# Fitting a minibinder to a bacterial amidase

How can a small protein engage a surface that mixes positive charges, aromatic rings and exposed backbone? Each polar group it buries gives up water and needs a new partner, while the rings need close packing. This was the problem posed by a loop-rich site on bacterial N-acetylmuramoyl-L-alanine amidase.

Target sequence: MQLRKETEKIVIHCTATRADQEVNADIVKKWHIQRGFRTIGYHFLINRDGEIETGRDIEEVGAHAYGHNSTSIGVALAGGLDPNGKSADNYTDIQWDILRELLEDLVEQYPGVEIVGHNELSKKDCPCFDVQKWRDENRI

Starting binder: ERIFKIFKDALKKLDKTVTYTEKLVEKHGEDYLAFTNTKDGLTFAMDLEAEDDNSLADSKGNVYQVIDGKLVKIN

Computed backbone of the complex, before any changes:
Amino acid sequence: MQLRKETEKIVIHCTATRADQEVNADIVKKWHIQRGFRTIGYHFLINRDGEIETGRDIEEVGAHAYGHNSTSIGVALAGGLDPNGKSADNYTDIQWDILRELLEDLVEQYPGVEIVGHNELSKKDCPCFDVQKWRDENRI
Amino acid sequence: ERIFKIFKDALKKLDKTVTYTEKLVEKHGEDYLAFTNTKDGLTFAMDLEAEDDNSLADSKGNVYQVIDGKLVKIN
Repeated sequence: MQLRKETEKIVIHCTATRADQEVNADIVKKWHIQRGFRTIGYHFLINRDGEIETGRDIEEVGAHAYGHNSTSIGVALAGGLDPNGKSADNYTDIQWDILRELLEDLVEQYPGVEIVGHNELSKKDCPCFDVQKWRDENRI
Repeated sequence: ERIFKIFKDALKKLDKTVTYTEKLVEKHGEDYLAFTNTKDGLTFAMDLEAEDDNSLADSKGNVYQVIDGKLVKIN
């Protein structure tokens, strides 16, 4: 088990699931283990009903953003796909509110931390919305 | 590359008579570092997103972590 040496970024993800899929931290952990992860790769998961579940301890190195794991916190929203399996920002109203509140708390804990979407660090669509535009609109 | 050596050493402890080829592969939008047994084609792969986990999945669905230089099944 490795501890993060510093916190440069909070990286926003999605689970790449449809709105009708059952998703929680135990399920994501199973999926990640099947991919060869040690356990769930995220530090936080925001469920469709707005519940925050913790994954890895916040000081632990995550498994969510290649090249950035040792210097970042991974926050995932359950969702990100429409009924046809295409990228969509279909998060619930409560998920948006809880994301804002969680990020405000984390920024207070880690002054100067940069908030980015996984799609800003890779060619993936995850988290299937423009994080910087959303941040600007929400003054975060 | 240290991660290659860590996994190579652990894989050799399973069967010293086998060599492995190593390559980066892409599968379902994810990048893996794959080690393929040259005798029977059995493959172990590390998902690059879990770059610091010191863990591998084999082609049969077993998942291992390298603990003290040894592969320990975790599922």

All structures and outcomes here were computed, and none was measured in a laboratory. Every replacement was made in the binder, and each mutant was compared with the template, the best design up to that point.

## 1. Leu48Phe/Glu49Leu

Leu48Phe/Glu49Leu was expected to weaken binding greatly. In the template's loop, Leu48 lay against target Tyr66, while Glu49 formed salt bridges with target Arg35 and Lys124. The mutant could not be placed reliably on the target. Losing the acid was a plausible cause, although the two replacements were not separated.

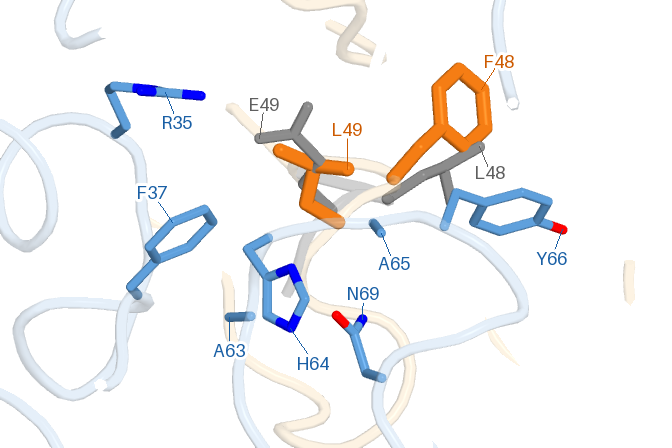
Leu48Phe/Glu49Leu, with old side chains in gray, new ones in orange, and target residues including Arg35, Phe37 and Tyr66 in blue. These views use one predicted model apiece and draw its polar contacts as dashes; the discussion ignores those that don't recur across predictions.

## 2. Glu49Leu/Glu51Ser

The computed verdict on Glu49Leu/Glu51Ser was sharply reduced binding. Glu51, in the same binder loop, had rested on target Tyr66 and hydrogen-bonded to target Asn69 and the Gly67 backbone. No dependable complex emerged, perhaps because leucine cannot form salt bridges and serine lacks glutamate's reach.

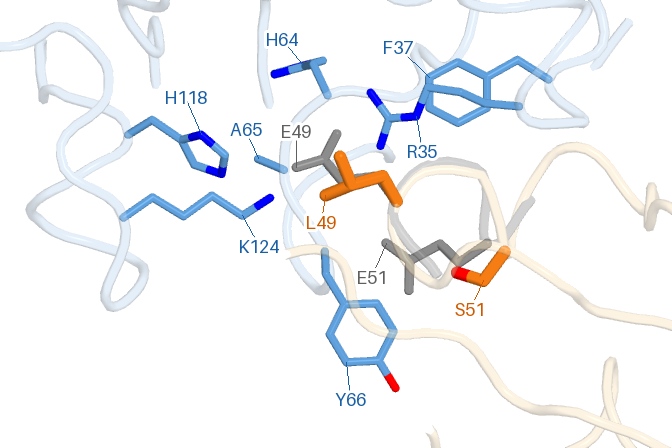
Glu49Leu/Glu51Ser near target Arg35, Tyr66 and Lys124.

## 3. Ser55Pro

Under Ser55Pro, interaction with the target was predicted to be strongly disfavoured. Ser55, on the binder's fourth strand, had hydrogen-bonded to the backbone of target Gly36. Proline has neither a hydroxyl nor a backbone NH and often distorts strands, which may explain why the mutant's placement was uncertain.

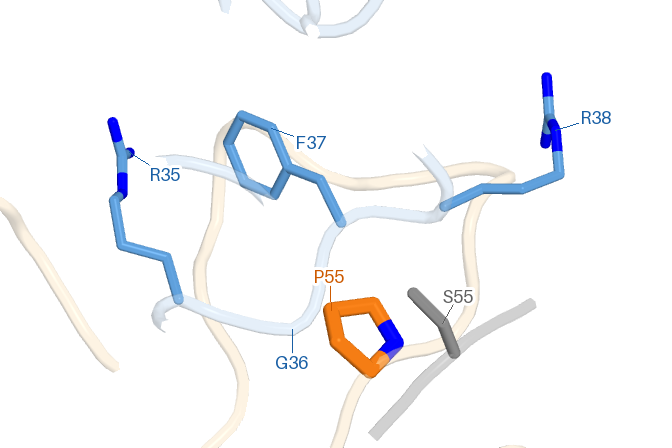
Ser55Pro beside target Gly36, Phe37 and Arg38.

## 4. Ala57Gly

Ala57Gly was expected to leave binding about as it was. On the fourth strand, both alanine and glycine only grazed the target around Gly36, so the methyl group probably contributed little. Contacts elsewhere were both gained and lost, and the template was retained.

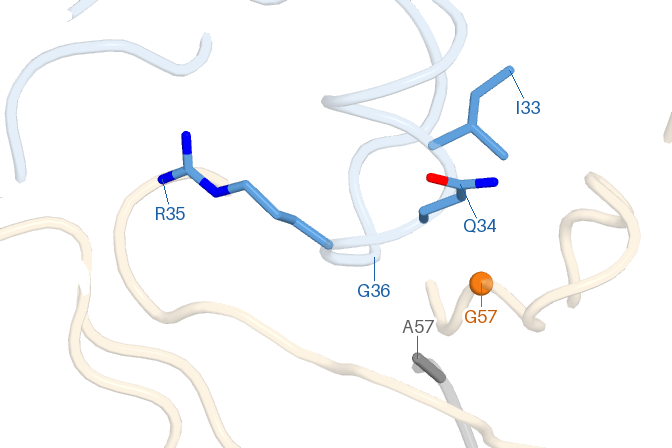
Ala57Gly with target Ile33, Gln34, Arg35 and Gly36.

## 5. Glu49Asp/Ala57Met

The modelled verdict on Glu49Asp/Ala57Met was essentially unchanged binding. Asp49 preserved the salt bridges to target Arg35 and Lys124, suggesting that a shorter acid could serve. Met57 reached target Arg35, while binder Gln65 lost contact with target Arg38. The pair was not adopted.

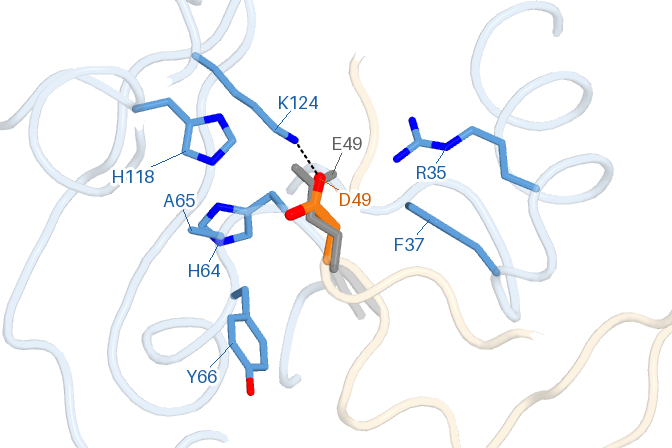
Glu49Asp among target Arg35, His64 and Lys124.

## 6. Asp47Asn/Ala57Val

With Asp47Asn/Ala57Val, interaction was predicted to be favoured, and this mutant became the template. On the third strand, Asp47 had formed a salt bridge with target Arg35. Asn47 instead hydrogen-bonded to that residue's backbone, still touching target Phe37. Val57 settled against target Gly36, and binder Tyr32 gained a hydrogen bond to the target Arg35 backbone.

Two other salt bridges disappeared, from binder Glu30 to target Lys124 and from binder Glu49 to target Arg35. A closer fit to the target backbone may have outweighed them, although neither replacement could be credited alone.

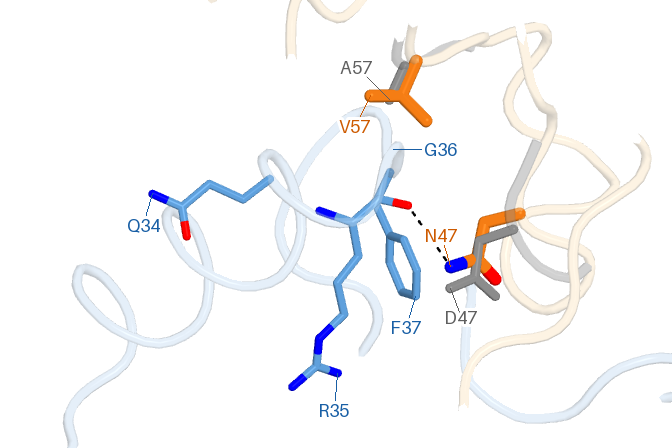
Asp47Asn/Ala57Val beside target Arg35, Gly36 and Phe37.

## 7. Leu56Ala

Leu56Ala was expected to improve binding and was carried forward. Leu56, on the fourth strand, had made no lasting target contact, and alanine merely brushed target Gly36. The gains appeared nearby, at target Arg38: binder Asp53 added a salt bridge, and binder Ser55 added packing and a hydrogen bond to its backbone. The smaller side chain may have let its neighbours sit closer.

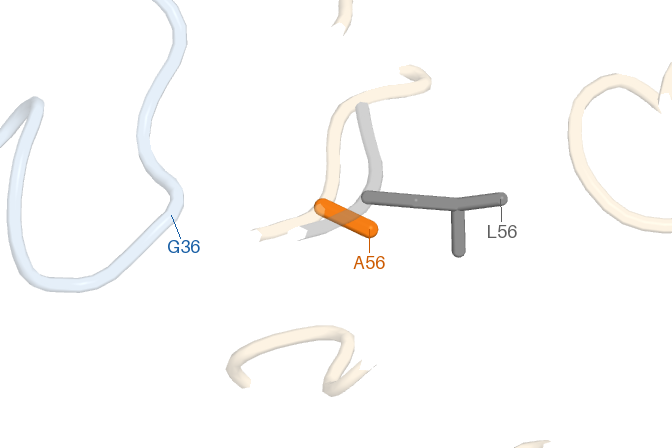
Leu56Ala near target Gly36.

## 8. Glu30Asp/Asp53Glu

The predicted verdict on Glu30Asp/Asp53Glu was greatly reduced binding. Asp30, on the second strand, paired with target Arg35 and Lys124 but lost glutamate's packing against that arginine. Glu53, in the loop, kept the salt bridges to target Arg38 and Arg56. However, binder Ser55 lost its hold on target Arg38, and binder Ile74 left target Ile33. Conserving charge was apparently insufficient when side-chain lengths changed.

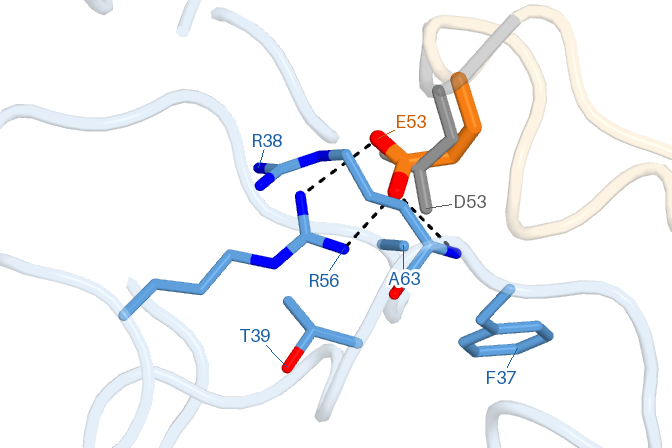
Asp53Glu with target Arg38, Arg56 and Ala63.

## 9. Glu51Ile/Asn54Glu

Under Glu51Ile/Asn54Glu, the modelled interaction was heavily disfavoured. Loop residue Asn54 had only skimmed target Gln2, whereas Glu51 had hydrogen-bonded to target Gly67 and Asn69. Isoleucine's side chain cannot make those bonds, so it was the likelier culprit, but there was no trustworthy complex to inspect.

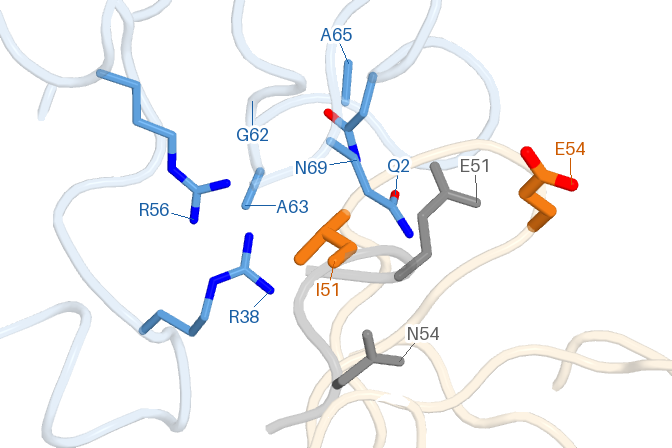
Glu51Ile/Asn54Glu near target Gln2, Arg38 and Asn69.

## 10. Glu51Leu

Glu51Leu was expected to weaken binding. Leucine gave up the hydrogen bonds to target Gly67 and Asn69 and scarcely reached target Tyr66. Binder Ser55 also stopped packing against target Arg38. This single replacement suggested that a hydrocarbon could not stand in for glutamate's polar tip.

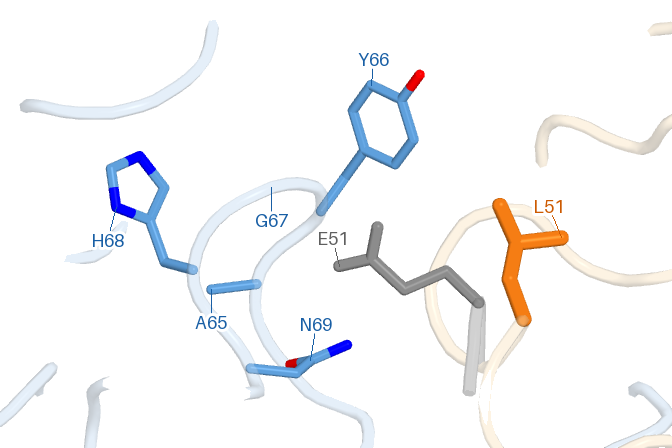
Glu51Leu beside target Tyr66, Gly67 and Asn69.

## 11. Ala50Gly/Glu51Gly

For Ala50Gly/Glu51Gly, the computed verdict was much weaker binding. Ala50 had nestled against target Phe37, and the mutant found no convincing position. Adjacent glycines removed that methyl group and the Glu51 side chain, and probably loosened the loop too.

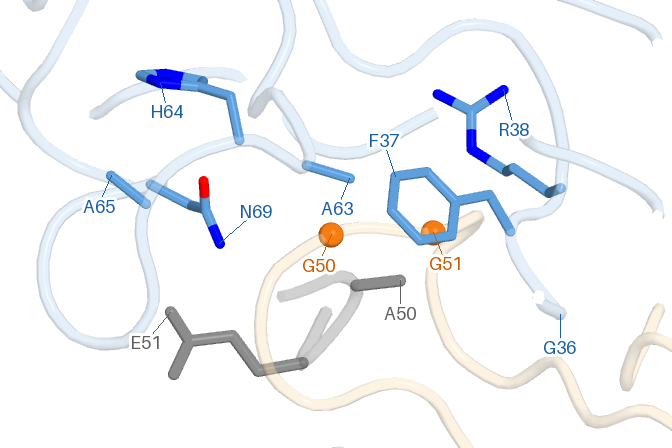
Ala50Gly/Glu51Gly overlaid on the template's pose, with target Phe37 and Asn69.

## 12. Glu49Thr/Ala50Ile

With Glu49Thr/Ala50Ile, interaction was predicted to be strongly disfavoured. Threonine could not replace the salt bridge from Glu49 to target Lys124, and isoleucine may have crowded target Phe37 where alanine had fitted. The complex was too uncertain to check either idea.

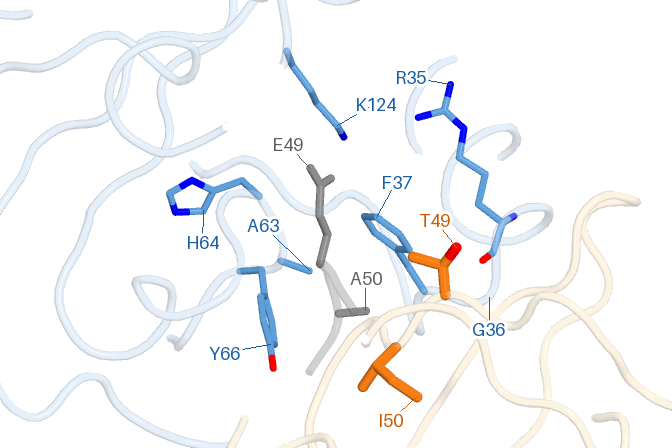
Glu49Thr/Ala50Ile overlaid on the template's pose, with target Phe37 and Lys124.

## 13. Glu49Asp/Glu51Gln

Glu49Asp/Glu51Gln was expected to weaken binding greatly. Local contacts did not explain this: Asp49 still paired with target Lys124, and Gln51 reproduced glutamate's contacts. Farther away, binder Asn47 and Ser55 lost their hydrogen bonds to target Arg35 and Arg38, respectively. Since Asp49 had been tolerated in mutant 5, suspicion fell tentatively on the missing charge at position 51.

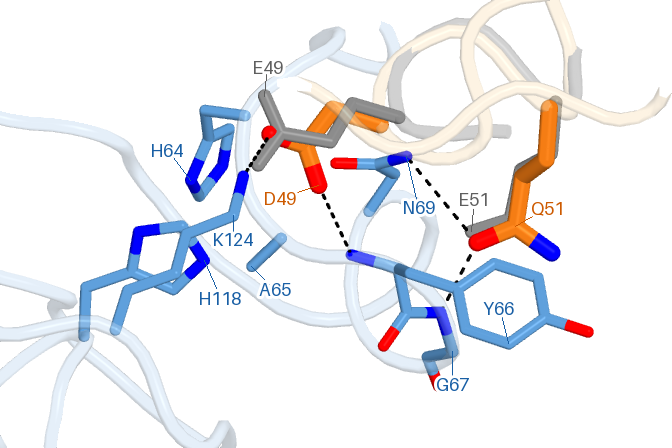
Glu49Asp/Glu51Gln among target Tyr66, Asn69 and Lys124.

## 14. Asn47Lys/Val63Leu

The modelled verdict on Asn47Lys/Val63Leu was sharply reduced binding. Lys47 exchanged a hydrogen bond to target Arg35 for a like charge beside it, and binder Glu30 lost its salt bridge there. On the fifth strand, Leu63 touched target Ile33 and Gln34 instead of Ile33 and Gly36. Contacts with target Arg38 also thinned. Repulsion seemed a likely cause, though leucine's bulk may have contributed.

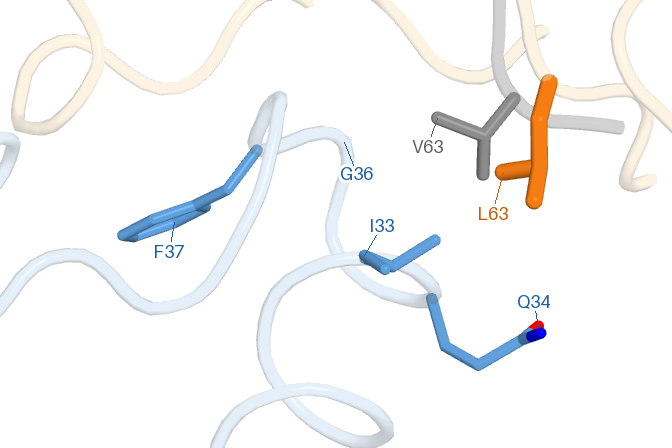
Val63Leu near target Ile33, Gln34 and Gly36.

## 15. Ala50Phe/Asn54Thr

Under Ala50Phe/Asn54Thr, the computed interaction was heavily disfavoured. No reliable bound arrangement was found. Because Asn54 had hardly engaged the target, the simplest inference was that a large ring did not fit where Ala50 had met target Phe37.

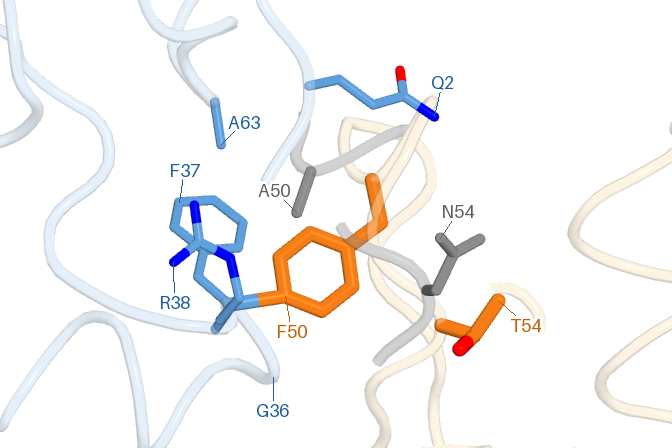
Ala50Phe/Asn54Thr with target Gln2, Phe37 and Arg38.

## 16. Leu48Phe/Glu49Asp

Leu48Phe/Glu49Asp was expected to improve binding, and both replacements were kept. Phe48, like leucine, lay against target Tyr66, but offered an aromatic surface. Asp49 retained the links to target Lys124 and Asn69, adding contact with target Phe37 and a hydrogen bond to the Tyr66 backbone. Either replacement could have supplied the gain. Phe48 had also appeared in mutant 1, which pointed to Glu49Leu as the problem there.

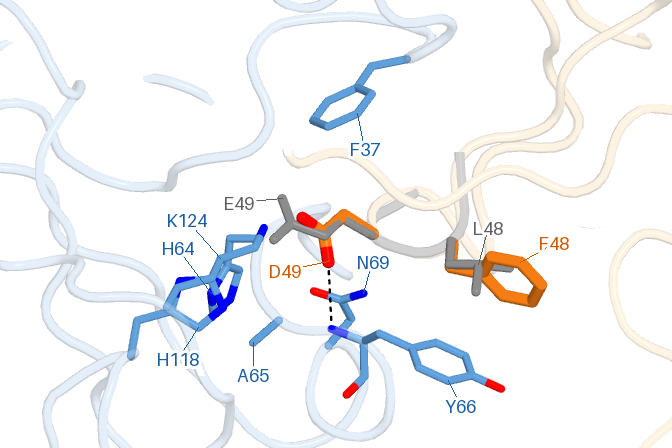
Leu48Phe/Glu49Asp beside target Phe37, Tyr66 and Lys124.

## The resulting design

Mutant 16 was the best overall, carrying Asp47Asn/Leu48Phe/Glu49Asp/Leu56Ala/Ala57Val. It was predicted to bind far better than the starting design, with a confidently modelled interface.

Final binder: ERIFKIFKDALKKLDKTVTYTEKLVEKHGEDYLAFTNTKDGLTFAMNFDAEDDNSAVDSKGNVYQVIDGKLVKIN

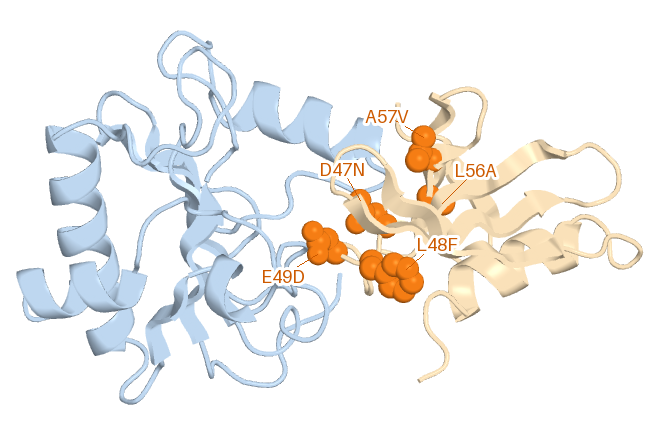
The final complex, with the target pale blue, the binder pale orange and side chains that differ from the start as orange spheres.

## What this target wants from a binder

The predictions favoured an acidic binder loop: Asp49 facing target Lys124, Glu51 reaching target Gly67 and Asn69, and Asp53 pairing with target Arg38 and Arg56. Nonpolar residues in that loop met the target's rings, Phe48 against Tyr66 and the small Ala50 against Phe37.

On the strands, they favoured a close fit to the target stretch from Ile33 to Arg38. Binder Asn47 and Ser55 hydrogen-bonded to its backbone, Val57 and Val63 supplied compact packing, and Glu30 paired with target Arg35. Alanine at binder position 56 appeared to help indirectly.

The clearest things to avoid were proline at binder position 55 and leucine at 51, each tested alone. Paired replacements also argued, less directly, against removing the charge at 49 or 51, placing glycine or bulk at 50, putting a positive charge at 47, and altering the acids' lengths at 30 and 53.